# Substitutions in an antibody Fv against a YD repeat-containing protein

The surface this antibody Fv covers on its target, a YD repeat-containing protein from Glycomycetaceae, spans a helical stretch rich in charged residues, neighbouring strands and the C-terminal loop. All structures and changes in binding described here are computed, not measured.

Target sequence: MTWTWHFTDASGEPVEAPEGGDHSNQGDAESWLGEIWRDLAEEGAVMAILKEDDRTEYEMPLTSPE

Starting Fv: VH: QVQLVQSGAEVKKPGASVKVSCKAFGYTFTKRDIHWVRQAPGQGLEWVGWIYPKDGETNYAQKFQGRVTMTRDTSISTAYMELSRLRSDDTAVYYCARGDGFLVRFDIWGQGTMVTVSS VL: DIQMTQSPSSVSASVGDRVTIACRASESVDIQLNWYQQRPGKAPQLLIYAAYSLYSGVPSRFSGSGSGTDFTLTINSLQPEDFATYYCQQGYSYPFTFGGGTKLEIK

HC and LC mark the binder's heavy and light chains, each numbered sequentially. Every variant is made from the incumbent, the best design so far, and compared with it.

1. Is predicted binding to the target preserved in the HC D100R variant? No, it's greatly reduced, and the incumbent stays. The CDR-H3 aspartate only grazes target E30 and G34, and with arginine the Fv cannot be placed reliably. Although a positive charge might seem to suit this acidic helix, there may be no room for so long a side chain.

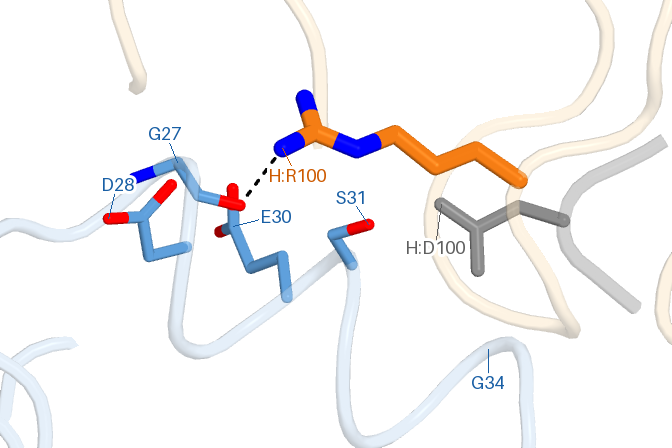
HC D100R is shown with the old side chain in gray, the new one in orange and target G27, D28, E30, S31 and G34 in blue. In every panel, a dashed line is a polar contact in that particular model; only those that persist from model to model count as bonds in the text.

2. Does HC W50Y/LC Y49W hurt predicted binding? Yes, it hurts, and neither substitution is kept. HC W50 brushes target R38, while the framework residue LC Y49 lies against target E30 and hydrogen-bonds to it. Losing that tyrosine's hydroxyl could be the cost, but the variant gives no dependable structure, and either change may be responsible.

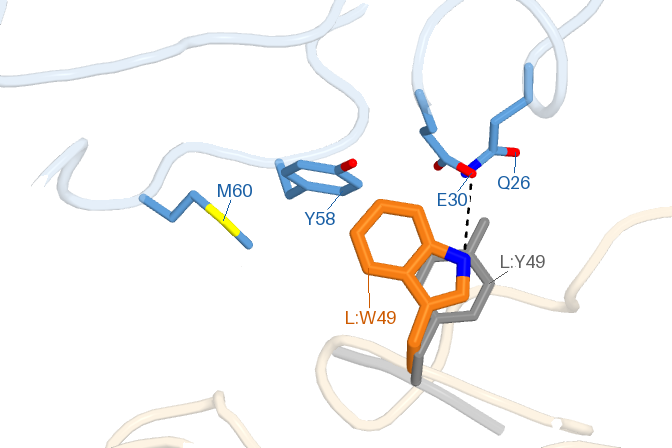
LC Y49W is shown with target Q26, E30, Y58 and M60.

3. Does LC Y94D/F96T reduce predicted affinity for the target? No, it leaves it about as is, and the incumbent stands. Both CDR-L3 positions give up their contact with target P65, but LC Y92 now meets that proline and HC D100 settles against target G34. These new contacts may make up for the lost rings.

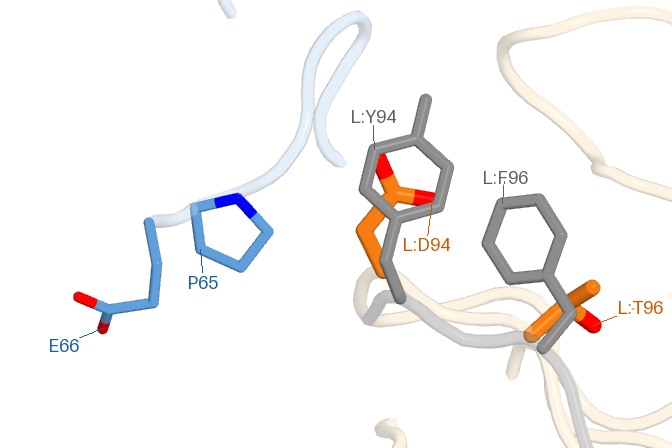
LC Y94D/F96T is shown with target P65 and E66.

4. Would swapping the incumbent for the LC I31Y/Y94V variant improve our hit? No, it's a large predicted setback. In the incumbent, LC I31 of CDR-L1 nestles against target Y58 and M60, and LC Y94 rests on target P65. The variant's placement is uncertain. Since variant 3 tolerates losing LC Y94, crowding by the new tyrosine is the likelier cause.

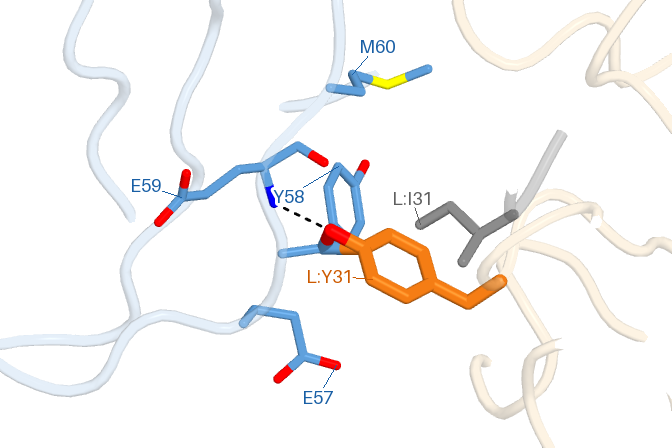
LC I31Y is shown with target E57, Y58, E59 and M60.

5. What happens to modelled binding in the HC D33S/L103P variant? It likely stays put, and the pair is not adopted. Serine forfeits the salt bridge to target R38, while the CDR-H3 proline keeps target M60 and adds E30 and Y58. Nearby contacts shift too: HC F102, for example, leaves target W5 but gains a backbone hydrogen bond with target E30. Gains and losses may cancel.

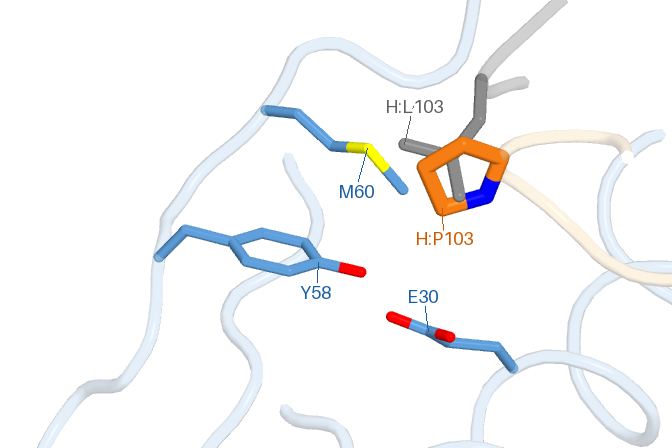
HC L103P is shown with target E30, Y58 and M60.

6. Is predicted binding preserved in the HC R32T variant? Yes, essentially preserved, though the incumbent keeps its place. The CDR-H1 arginine hydrogen-bonds to the backbone of target S31, whereas the shorter threonine makes no lasting contact. That bond appears to contribute little.

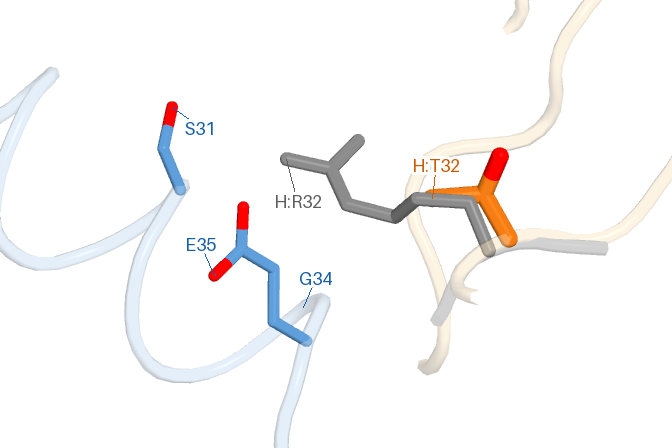
HC R32T is shown with target S31, G34 and E35.

7. Does HC K31L/Y52W hurt predicted binding? No, it helps, and this variant becomes the incumbent. The partners are unchanged: HC position 31 lies against target E35, and HC position 52, in CDR-H2, against target R38. Tryptophan may offer the arginine a broader face, and leucine may fit the glutamate's carbon stem, but the two effects are not separated.

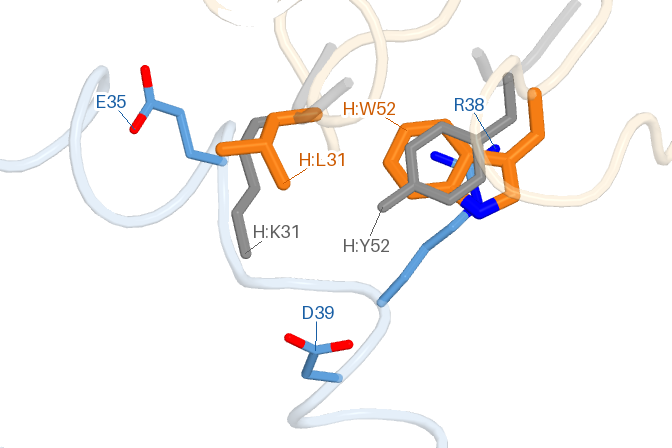
HC K31L/Y52W is shown with target E35, R38 and D39.

8. Does HC F102L/LC Y94W reduce computed affinity? Yes, it reduces it, and both are dropped. HC F102 reaches from CDR-H3 into a hydrophobic patch formed by target W5, L33, G34, W37 and L62. Leucine may fill it less well, or tryptophan may fit poorly beside target P65. No reliable complex emerges to tell which.

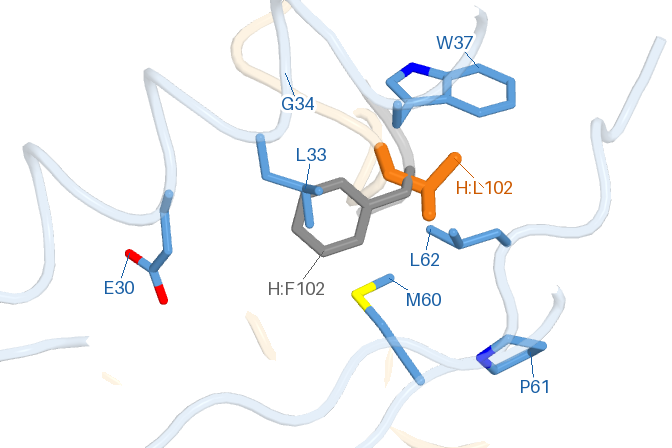
HC F102L is shown with target E30, L33, G34, W37, M60, P61 and L62.

9. Would trading the incumbent for HC G101F/LC I31Y improve our hit? No, a severe setback is predicted, with no trustworthy binding geometry. HC G101 skims target W37, where a phenyl ring may not fit. Tyrosine also replaces the compact LC I31 beside target Y58 and M60 again, so either site could be overcrowded.

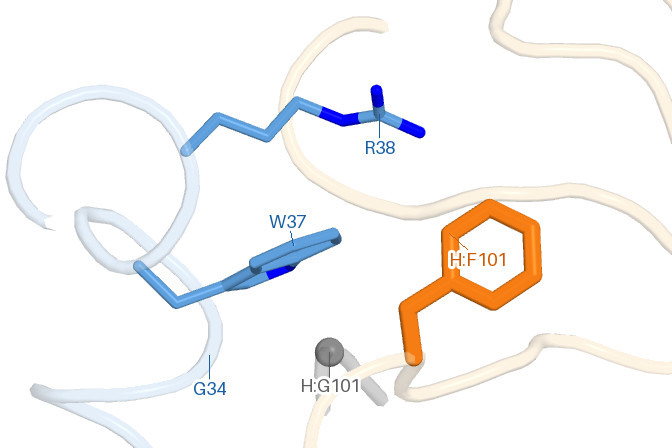
HC G101F is shown with target G34, W37 and R38.

10. What happens to modelled binding in the HC W52Y/LC F96T variant? It likely goes down, so the incumbent remains. The restored tyrosine still meets target R38, though with a smaller ring, and threonine loses the phenylalanine's contact with target P65. Less aromatic surface at either site could explain the decline.

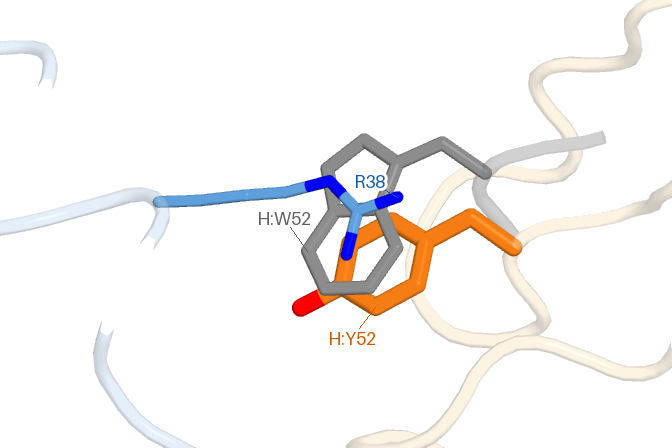
HC W52Y is shown with target R38.

11. Is predicted binding preserved in the HC R105F/LC I31F variant? No, it's sharply reduced, and the variant, which cannot be positioned with confidence, is set aside. HC R105 only just reaches target E30 in the incumbent, though its charge may still matter. Every variant with a ring at LC position 31 fares very badly, suggesting limited space by target Y58 and M60, but each carries a second substitution.

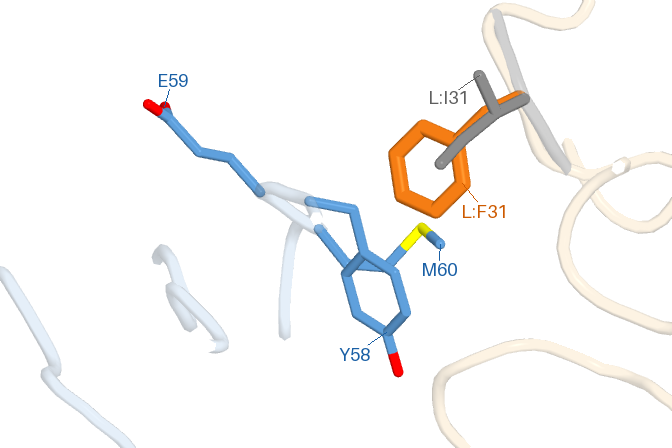
LC I31F, laid onto the earlier design's pose, is shown with target Y58, E59 and M60.

12. Does HC W52Y/LC Q32L hurt predicted binding? Yes, it does, and neither is carried forward. Tyrosine keeps the contact with target R38, and leucine, like the CDR-L1 glutamine, touches target M60. HC R32 loses its hydrogen bond to target S31, but that bond seems dispensable in variant 6, so the contacts leave this result unexplained.

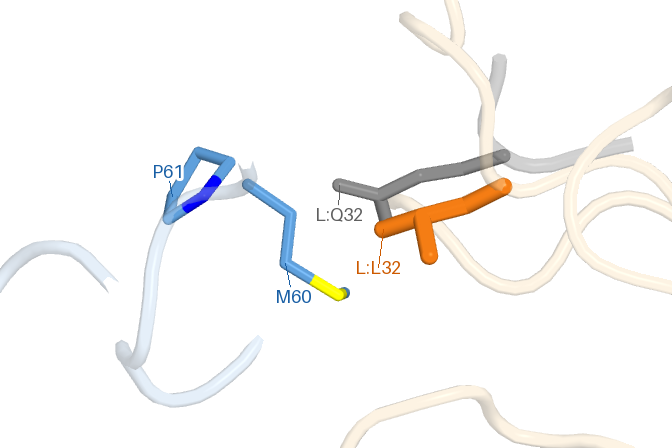
LC Q32L is shown with target M60 and P61.

13. Does HC L31K/LC Y94L reduce expected affinity? No, it stays about level, and the incumbent holds. Lysine lies against target E35 as leucine does. LC L94 keeps target P65 and adds both packing and a backbone-to-backbone hydrogen bond with target E66. Either both substitutions matter little or they offset each other.

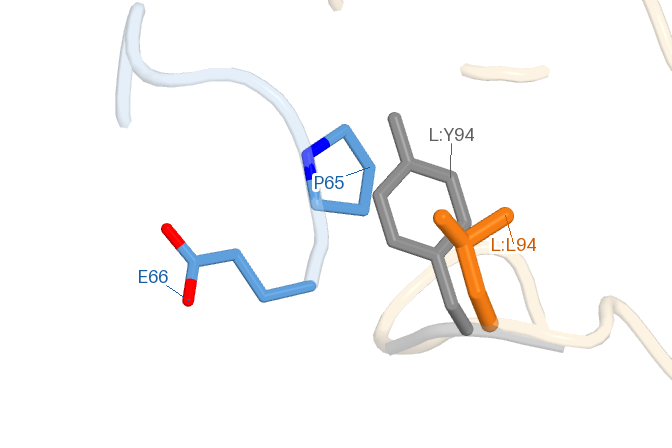
LC Y94L is shown with target P65 and E66.

14. Would replacing the incumbent with HC L31I/LC Y52V improve our hit? No, it's a predicted setback. Isoleucine still meets target E35, but valine in CDR-L2 loses the tyrosine's hydrogen bond to the backbone of target E57 and finds no stable contact. The bond from HC R32 to target S31 also goes. Valine may be too short to reach the strand.

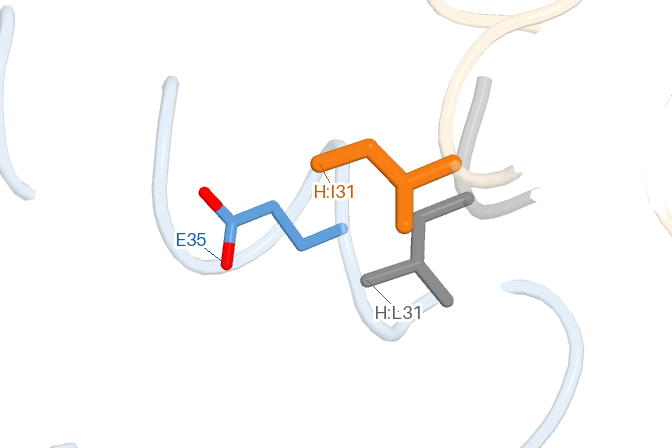
HC L31I is shown with target E35.

15. What happens to modelled binding in the HC W52Y/LC Y52F variant? It likely goes up, making this the new incumbent. HC Y52 stays against target R38, while LC F52 loses the hydrogen bond and only lightly touches target E57 and Y58. Because HC W52Y also appears in two losing variants, the phenylalanine may be what helps, but it is never tested alone and the contacts do not explain the gain.

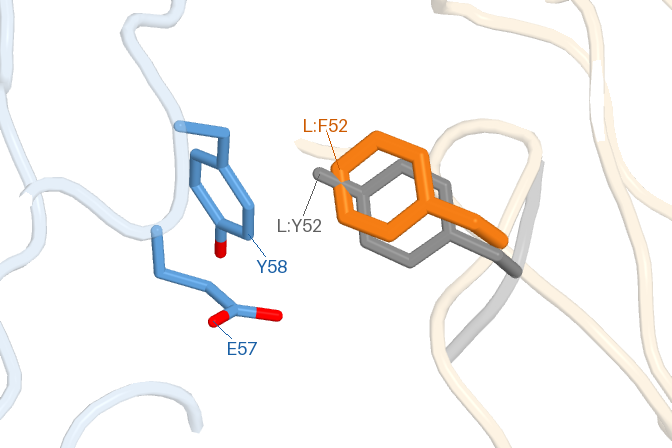
LC Y52F is shown with target E57 and Y58.

16. Is predicted binding preserved in the HC F102I variant? No, it falls steeply, and phenylalanine stays. Isoleucine touches target W37, M60 and L62 but no longer W5, L33 or G34, and LC I31 and Q32 both lose hold of target M60. This lone substitution suggests that the patch needs the reach and flat face of a ring.

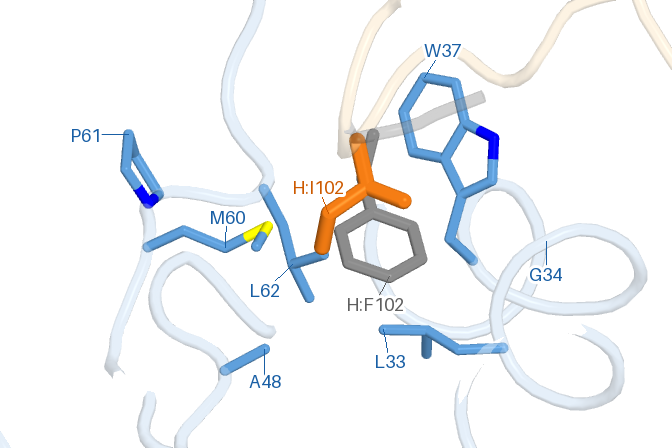
HC F102I is shown with target L33, G34, W37, A48, M60, P61 and L62.

17. Does HC V104N hurt predicted binding? No, it helps, and the substitution is kept. The CDR-H3 valine has no persistent target contact, asparagine merely grazes target P65, and HC R105 loses a salt bridge to target E30. These contacts do not account for the gain, although the polar residue may favor a useful loop shape.

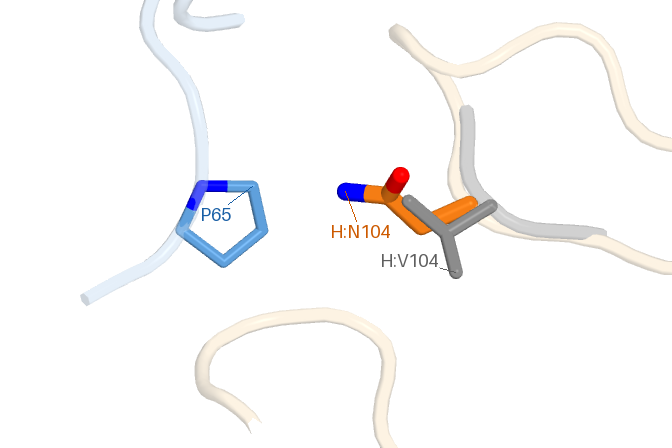
HC V104N is shown with target P65.

The best design overall is variant 17, which differs from the start by HC K31L/V104N and LC Y52F and is predicted to bind far better.

Final Fv: VH: QVQLVQSGAEVKKPGASVKVSCKAFGYTFTLRDIHWVRQAPGQGLEWVGWIYPKDGETNYAQKFQGRVTMTRDTSISTAYMELSRLRSDDTAVYYCARGDGFLNRFDIWGQGTMVTVSS VL: DIQMTQSPSSVSASVGDRVTIACRASESVDIQLNWYQQRPGKAPQLLIYAAFSLYSGVPSRFSGSGSGTDFTLTINSLQPEDFATYYCQQGYSYPFTFGGGTKLEIK

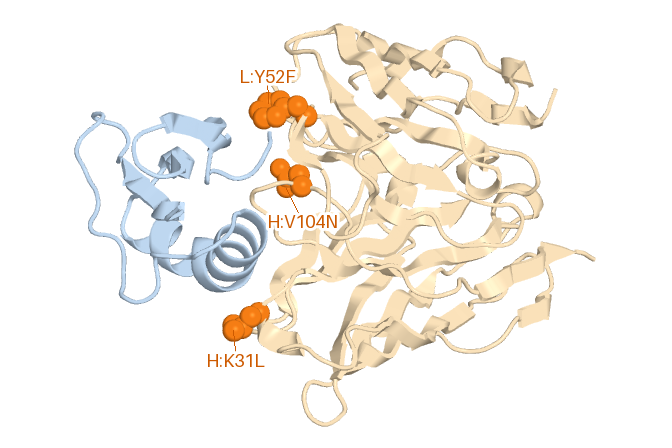
The whole final complex is shown with the target in pale blue, the binder in pale orange and the side chains that differ from the start as orange spheres.

In this confidently modelled interface, HC F102 fills the hydrophobic patch around target W37, while HC L103, LC I31 and LC Q32 cover target M60 and its surroundings. Along the helix, LC Y49 meets target E30, HC L31 meets target E35, and HC D33 and Y52 engage target R38.

The predictions favor phenylalanine at HC 102 and asparagine over valine at HC 104. Less certainly, since the evidence comes from paired substitutions, they favor a compact aliphatic residue at LC 31, glycine at HC 101, tyrosine at LC 49 and phenylalanine at LC 52, against target E57. HC 32 and LC 94 appear more forgiving. They argue against arginine at HC 100, aliphatic replacements for HC F102, and rings at LC 31 or HC 101, where space seems tight.